Fitting a nanobody to a response regulator

An aspartate with arginines close around it is the most distinctive residue of this site, on a two-component system response regulator from Actinomycetes.

Target sequence: MEAVSRRAAARATPPPTVVEIGDVRIDIQARQVHAGDELIPLTSKEFDVLAVLAVRHGAAVSRQQLMDEVWGDAYLAISRSLDVHVAQLRAKLRRPGLLTTIRNFGYRLGG

Starting nanobody: QVQLVESGGGSVQAGGSLRLSCAASGVTSSIRFMGWFRQAPGKQREFVAAIFVSDGGTYYADSVKGRFTITRDNAKNTMYLQMDSLKPEDTAVYYCNAMSDDESPDDGTYWGQGTQVTVSS

Co-folded model of the target and the binder:
């Protein structure tokens, strides 16, 4: 696992740091999320889960990839923590359809 | 679809105990876990405890560890939250929650109507 990459190998444009889905705006650099005009307070792990999904919005992200990227150490298999964090994100964001369960695989942000 | 009905809320003095129940009905075979969230006035709904259907494993918020115990009766599709050593900060509406693998508008997330717990000092 690489904790920090100095840069993505972008050819013409830098990767976006803001992801918008409906009225939800996720600012990855600022580590902030707005739902409509409301800033939604998240814990660090809640934001990390959301951010992993946001940089891949529209694509299914596996449970393994989410656990590896957010918790880093596959030795500490923490699948229950992931599902609880997704449930908390759904409760805080209150946007049906924003966070999709992909049966037997993982989760997707947006559609 | 899944329907969830909570019961067991009420008023107690600090240090007391309450036991909440949540009965699930409908298409319950797809439920992956059941749990409790709570919402105090003016605050966001927050996670309390969960129990996983596949192996009975449990997960607790740090603020309730050692005081709350979640259990499930598989035969009745009912879960319970035993709340001991209650504190005034536990005062909230408690919501039963279930997550399932079915396809629904809320991505398989279901909520009960809530039951009030009030802990007075």
């Amino acid at each position: 696992m690489e904790a920090v990459s100095r840069r993505a190998a972008a050819r013409a444009t830098p990767p976006p740091t803001v992801v918008e889905i409906g009225d939800v705006r996720i600012d990855i650099q600022a580590r902030q999320v707005h739902a409509g005009d409301e800033l939604i307070p998240l814990t660090s792990k809640e934001f990390d889960v959301l951010a992993v999904l946001a940089v891949r919005h529209g694509a299914a992200v596996s449970r393994q990839q989410l656990m590896d990227e957010v918790w880093g150490d596959a030795y500490l298999a923490i699948s229950r923590s992931l599902d609880v964090h997704v449930a908390q994100l759904r409760a805080k964001l209150r946007r049906p359809g924003l966070l999709t369960t992909i049966r037997n695989f993982g989760y997707r942000l947006g559609g | 679809q899944v329907q969830l009905v909570e019961s067991g809320g009420g008023s107690v003095q600090a240090g007391g105990s309450l036991r909440l129940s949540c009965a699930a009905s409908g298409v319950t075979s797809s439920i992956r876990f059941m749990g409790w969230f709570r919402q105090a006035p003016g605050k966001q709904r927050e996670f309390v405890a969960a129990i996983f259907v596949s192996d009975g494993g449990t997960y607790y918020a740090d603020s309730v560890k050692g005081r709350f115990t979640i259990t499930r009766d598989n035969a009745k599709n009912t879960m319970y939250l035993q709340m001991d050593s209650l504190k005034p900060e536990d005062t909230a509406v408690y919501y039963c929650n279930a997550m399932s693998d079915d396809e629904s508008p809320d991505d398989g997330t279901y909520w009960g109507q809530g039951t009030q717990v009030t802990v007075s000092s």

Both chains are numbered sequentially, with no antibody scheme. Every structure and outcome here is computed, judged from a predicted interface rather than measured in an assay. Substitutions are always in the binder, and each step is compared with the running best, which changes only when a variant beats it.

Q: Binder Phe52 in CDR2 lies against target Arg80 and Asp83, while Gly57 grazes that arginine. What do F52K and G57K do?

A: Predicted affinity falls. The variant has no reliable pose, though lysines are plausibly unwelcome beside the positive target Arg80.

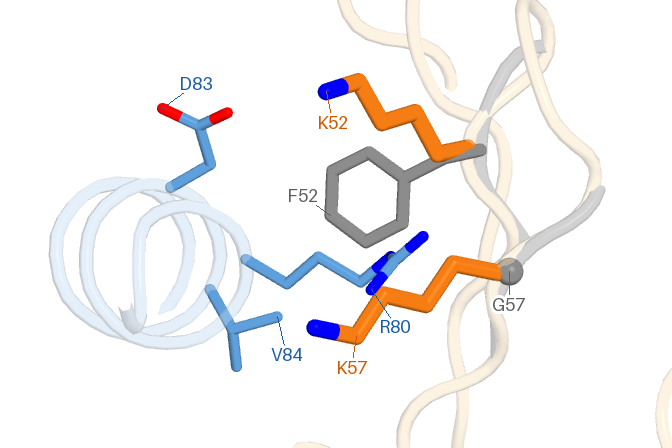
F52K and G57K laid onto the earlier pose, with old side chains gray, new ones orange, and target Arg80, Asp83 and Val84 blue. These views use one predicted model apiece and draw its polar contacts as dashes; a bond that most other predictions lack is treated as absent in the text.

Q: Binder Arg32 in CDR1 salt-bridges target Asp83 and hydrogen-bonds to target Tyr107, but sits near target Arg63. Binder Tyr59 in CDR2 touches target Ser81 and Val84, hydrogen-bonding to the serine. What follows from R32F and Y59E?

A: Predicted binding is much stronger, and this becomes the running best. Phe32 rests on target Thr101, and Glu59 on target Arg80 and Val84. Removing repulsion from Arg63 and bringing an acid near Arg80 may both help, but their shares cannot be separated.

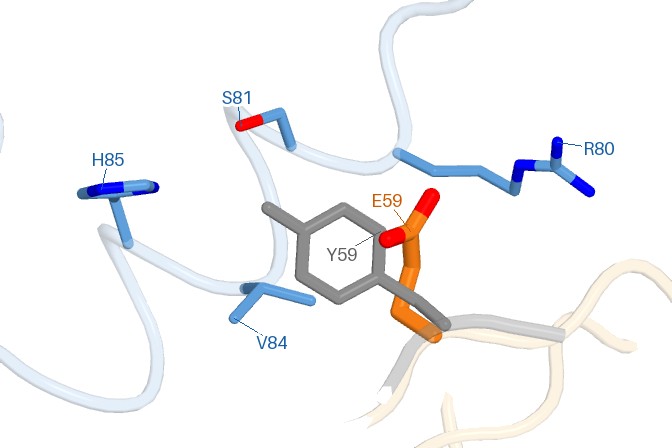
Y59E with target Arg80, Ser81, Val84 and His85.

Q: In the binder's CDR3, Met99 touches target Asp83, Ala87 and Arg90, and Asp101 touches target Arg103. How do M99Y and D101Q fare?

A: Predicted affinity falls sharply, and no dependable pose emerges. A rigid ring may crowd the helix, and glutamine gives up a negative charge beside an arginine.

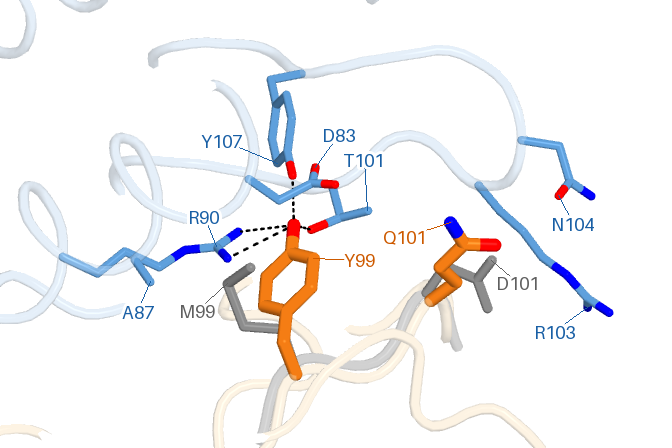
M99Y and D101Q with target Asp83, Ala87, Arg90 and Arg103.

Q: Binder Thr58 in CDR2 brushes target Arg80, and Thr109 in CDR3 hydrogen-bonds to target Arg90. What about T58I with T109Y?

A: The result is much weaker predicted binding. Ile58 stays marginal, while Tyr109 leans on target Arg90 and hydrogen-bonds to the backbone there and at Ala91. These contacts do not explain the loss.

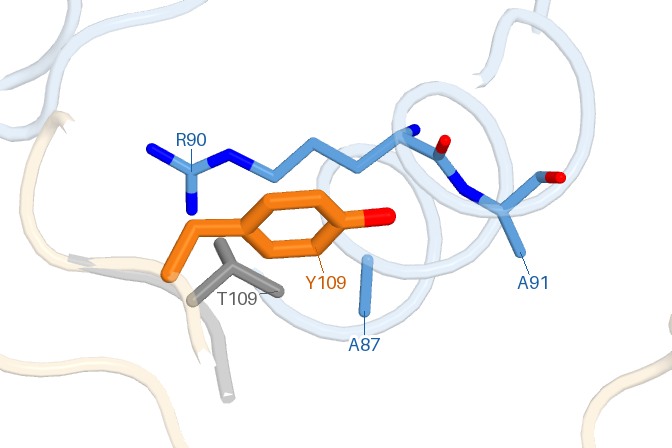
T109Y with target Ala87, Arg90 and Ala91.

Q: Binder Asp101 touches target Arg103. Asp107, also in CDR3, salt-bridges target Arg90 and hydrogen-bonds to the backbone of target Gly97. What do D101W and D107T bring?

A: Predicted affinity falls. Trp101 reaches target Thr101 and Arg103, but Thr107 holds no lasting contact. Losing the aspartate's anchorage is a likely cost.

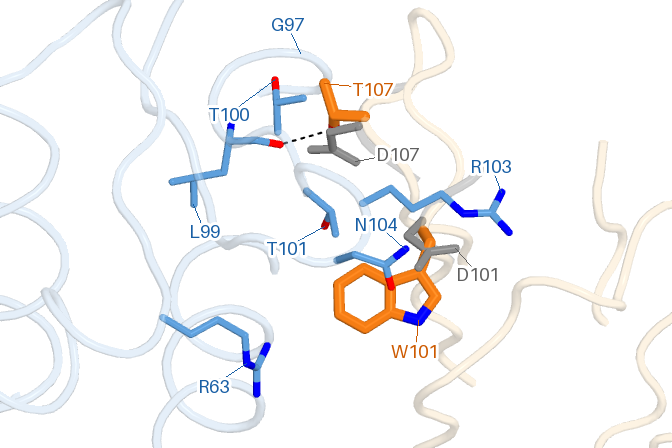
D101W and D107T with target Gly97, Thr101 and Arg103.

Q: Binder Met99 lies on target Asp83, Ala87 and Arg90, whereas Ser104 in CDR3 has no regular partner. What happens with M99E and S104Y?

A: Predicted affinity rises, and both are carried forward. Glu99 keeps touching target Ala87 and salt-bridges target Arg90, which loses its bridge to binder Asp107 and its hydrogen bond to binder Thr109. Tyr104 finds no steady partner, so the new charge pair is the likelier, though unproven, cause.

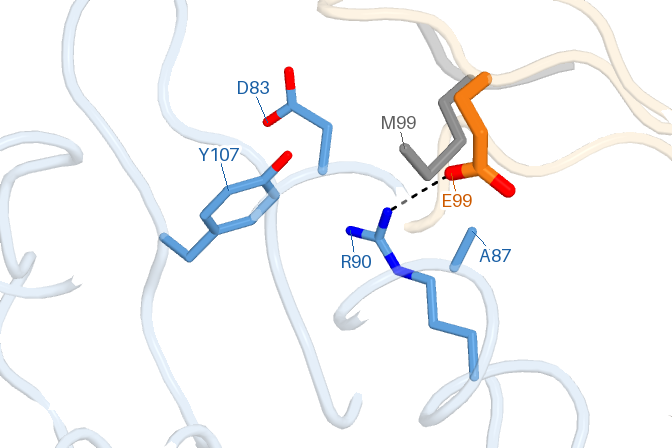
M99E with target Asp83, Ala87, Arg90 and Tyr107.

Q: Binder Phe52 covers target Arg80 and Asp83. Binder Asp107 now touches target Pro96 and bonds to the Gly97 backbone. Where do F52Y and D107T lead?

A: Predicted binding is far weaker. Tyr52 adds hydrogen bonds to target Asp83 and the Arg80 backbone, while Thr107 keeps only target Pro96. The lost Gly97 bond, the cost of burying a hydroxyl, or both may outweigh the additions.

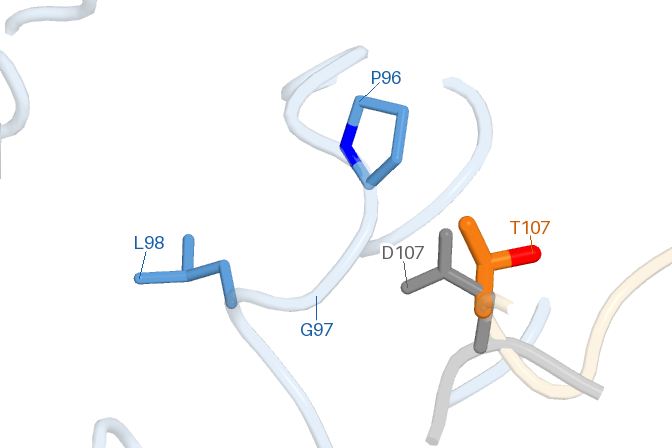
D107T with target Pro96, Gly97 and Leu98.

Q: Binder Phe32 meets target Asp83 and Thr101, and Glu59 meets target Arg80 and Val84. How do F32Y and E59Y compare?

A: Predicted affinity falls. Tyr32 hydrogen-bonds to target Thr101 and Tyr107, and Tyr59 to target Ser81. Binder Asp107 trades its bond to target Gly97 for a bridge to Arg90. The new bonds perhaps fail to repay the charge lost near target Arg80.

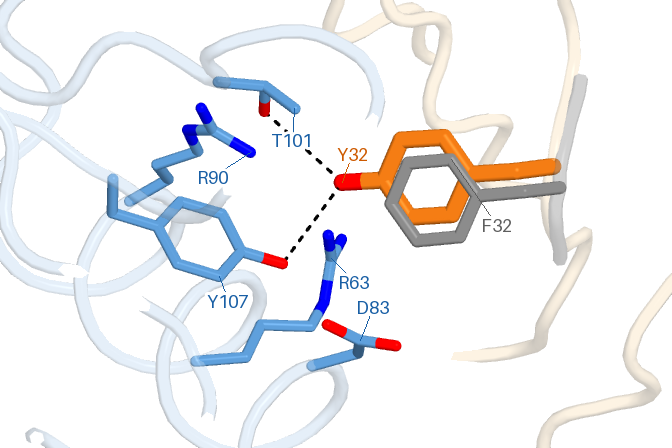
F32Y with target Arg63, Asp83, Thr101 and Tyr107.

Q: Binder Glu59 adjoins target Arg80 and Val84, and Asp107 engages target Pro96 and Gly97. What comes of E59L and D107S?

A: Predicted binding weakens greatly. Leu59 retains only target Val84, and Ser107 scarcely reaches target Arg90. Stripping acids from the binder probably suits this basic surface poorly.

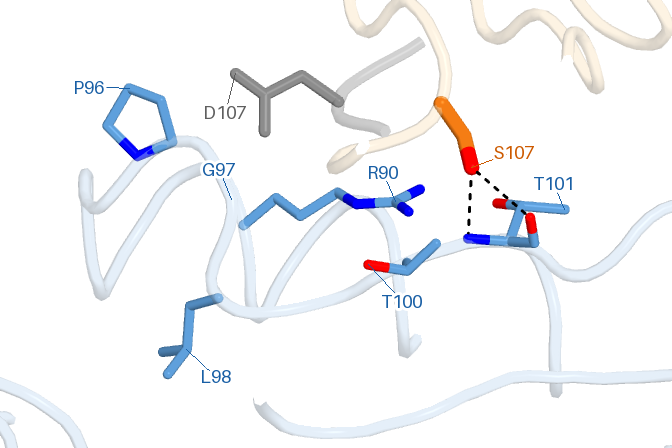
D107S with target Arg90, Pro96 and Gly97.

Q: Binder Phe32 and Phe52 share target Asp83, and also touch target Thr101 and Arg80, respectively. What do F32L and F52Y do?

A: There is a large fall in predicted affinity. With no trustworthy pose, a preference for plain phenyl rings here is only an inference.

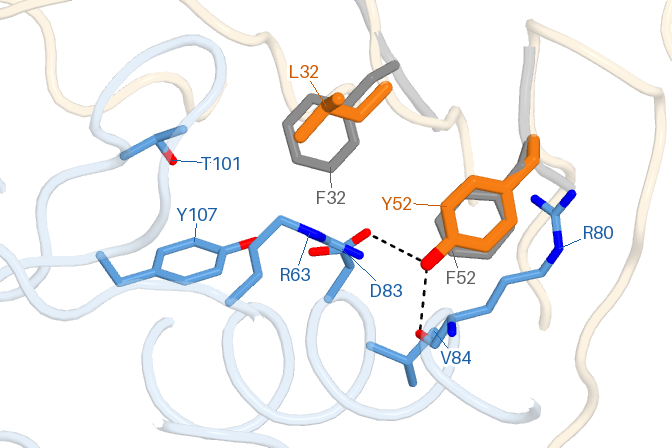
F32L and F52Y with target Arg80, Asp83 and Thr101.

Q: Binder Phe52 rests on target Arg80 and Asp83, while Asn97 in CDR3 skims target Ala87. What if F52Y comes with N97R?

A: Predicted binding is much weaker. The pose changes: Tyr52 bonds to the backbone of target Ala77, and Arg97 bonds to that of target Trp71 and salt-bridges target Asp73. The long, positive side chain may fit the earlier arrangement badly.

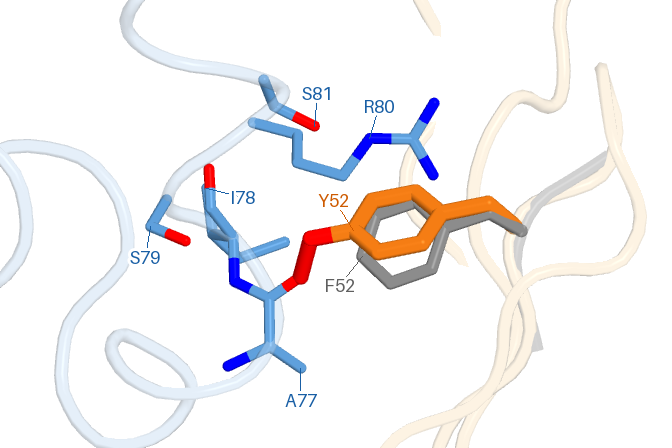
F52Y with target Ala77 through Ser81, the old binder laid onto the new pose.

Q: Binder Phe33 in CDR1 sits on target Asp83 and Ala87, and Glu59 on target Arg80 and Val84. How do F33M and E59Y fare?

A: Predicted affinity falls. Met33 touches target Asp83 and Val84, and Tyr59 only target Arg80, which gains a hydrogen bond from binder Ser54. Less cover over Ala87 or the missing acid could be responsible.

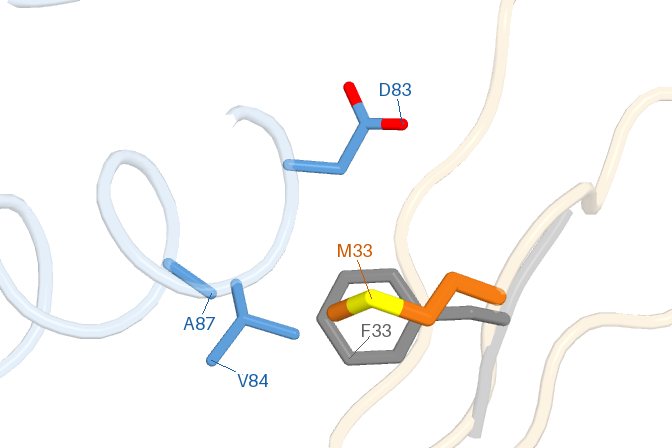
F33M with target Asp83, Val84 and Ala87.

Q: Binder Phe33 contacts target Asp83 and Ala87, while Asp102 in CDR3 has no consistent contact. What about F33W and D102E?

A: Predicted affinity falls steeply, and the binder cannot be placed with confidence. Tryptophan may be too bulky against the helix.

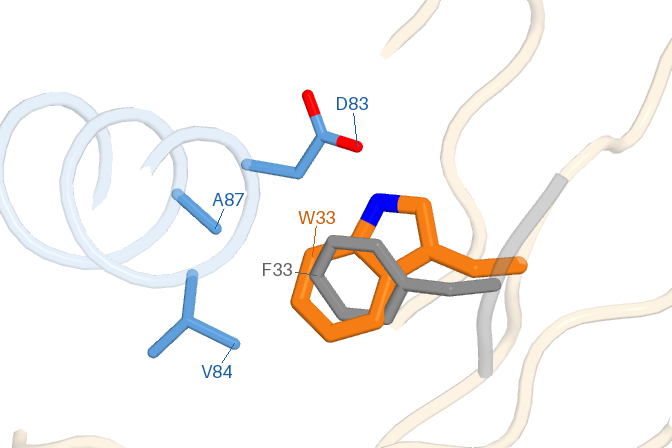
F33W with target Asp83, Val84 and Ala87.

Q: Binder Phe52 lies over target Arg80 and Asp83, and Asp101 against target Arg103. What follows from F52L and D101H?

A: Much weaker predicted binding follows, with an uncertain pose. Losing either the flat ring or the acid, each beside an arginine, could account for it.

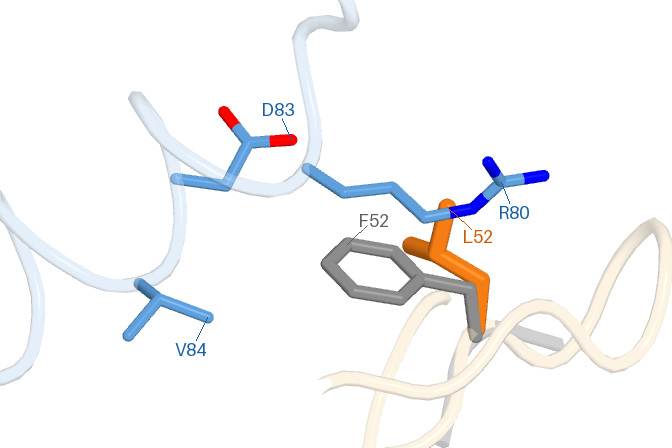
F52L laid onto the earlier pose, with target Arg80, Asp83 and Val84.

Q: In CDR3, binder Glu103 hardly reaches target Arg103, and binder Thr109 leans on target Arg90. What do E103N and T109S bring?

A: Predicted binding is stronger, and both join the running best. Asn103 touches target Thr100 and hydrogen-bonds to the Thr101 backbone, while Ser109 stays on target Arg90. Binder Asp107 leaves target Pro96 and gains a backbone-to-backbone bond with Thr101, suggesting that CDR3 sits better along this strand.

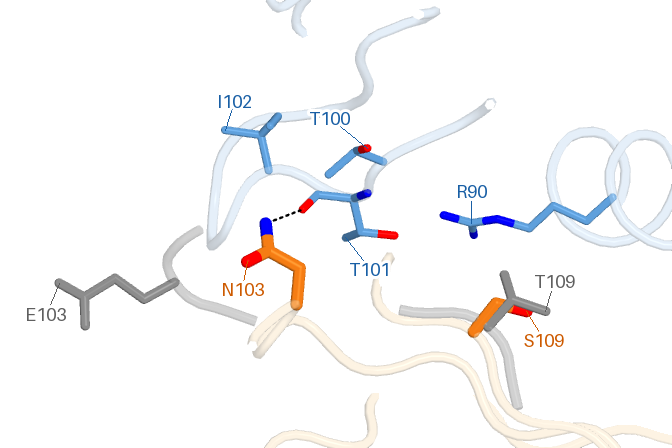
E103N and T109S with target Arg90, Thr100 and Thr101, the old binder laid onto the new pose.

Q: Binder Asp102 now grazes target Arg103, and binder Asn103 holds target Thr100 and Thr101. What happens with D102R and N103R?

A: Predicted affinity falls a long way. Binder Arg102 has no stable partner, and binder Arg103 merely brushes target Ile102. Lost strand contacts and repulsion from the target's Arg103 are plausible causes.

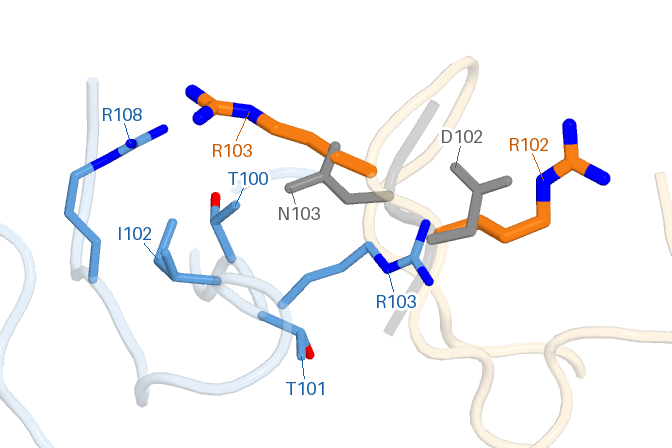
D102R and N103R with target Thr100, Thr101, Ile102 and Arg103.

Q: Binder Phe32 touches target Asp83, and Glu59 touches target Arg80 and Val84. Where do F32R and E59Y, which restore the starting residues, lead?

A: Predicted binding is far weaker. Arg32 regains its bridge to target Asp83 but again approaches target Arg63, and Tyr59 lies on target Ser81 and Val84. This mirrors the second step, and suggests that a salt bridge may not pay when a like charge is next door.

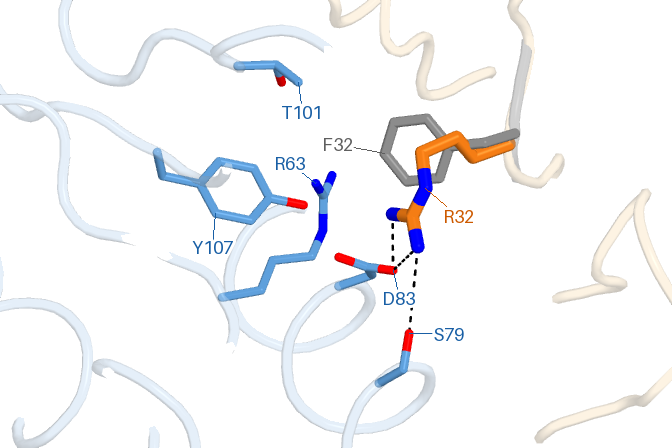
F32R with target Arg63, Asp83 and Tyr107.

The overall best design carries R32F, Y59E, M99E, E103N, S104Y and T109S. Its predicted binding is far stronger than the start's, and its interface is modelled with confidence.

Final sequence: QVQLVESGGGSVQAGGSLRLSCAASGVTSSIFFMGWFRQAPGKQREFVAAIFVSDGGTEYADSVKGRFTITRDNAKNTMYLQMDSLKPEDTAVYYCNAESDDNYPDDGSYWGQGTQVTVSS

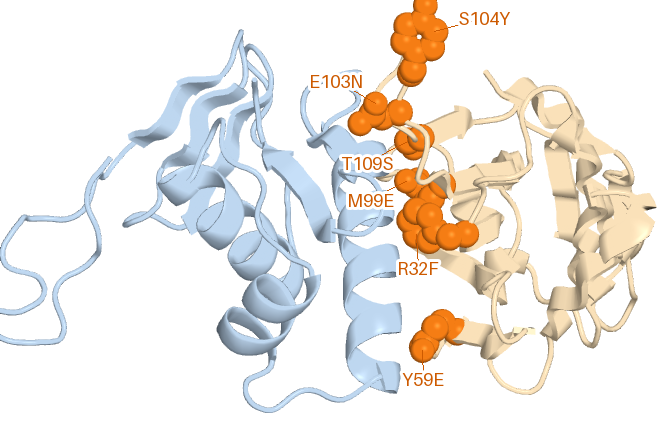
The final complex, target pale blue and binder pale orange, with side chains that differ from the start as orange spheres.

The predictions favor aromatic cover over the target helix from Arg80 to Ala91: phenylalanines at binder positions 32, 33 and 52, supported by the unaltered framework residues Phe37, Phe47 and Trp111. Around this cover they favor acids facing arginines, with binder Asp55 and Glu59 at target Arg80, Glu99 at target Arg90, and Asp101 at target Arg103. Elsewhere in CDR3 they favor short polar residues: Asn103 and Asp107 bonding to the target's backbone, and Ser109 beside target Arg90.

They disfavor added positive charge, loss of the acids at binder positions 59, 101 and 107, replacement of the CDR phenylalanines, and large rings at 99 or 109. Because substitutions come in pairs, each single-position preference is an inference. Overall, matching charge and shape appears to count for more here than simply adding hydrogen bonds.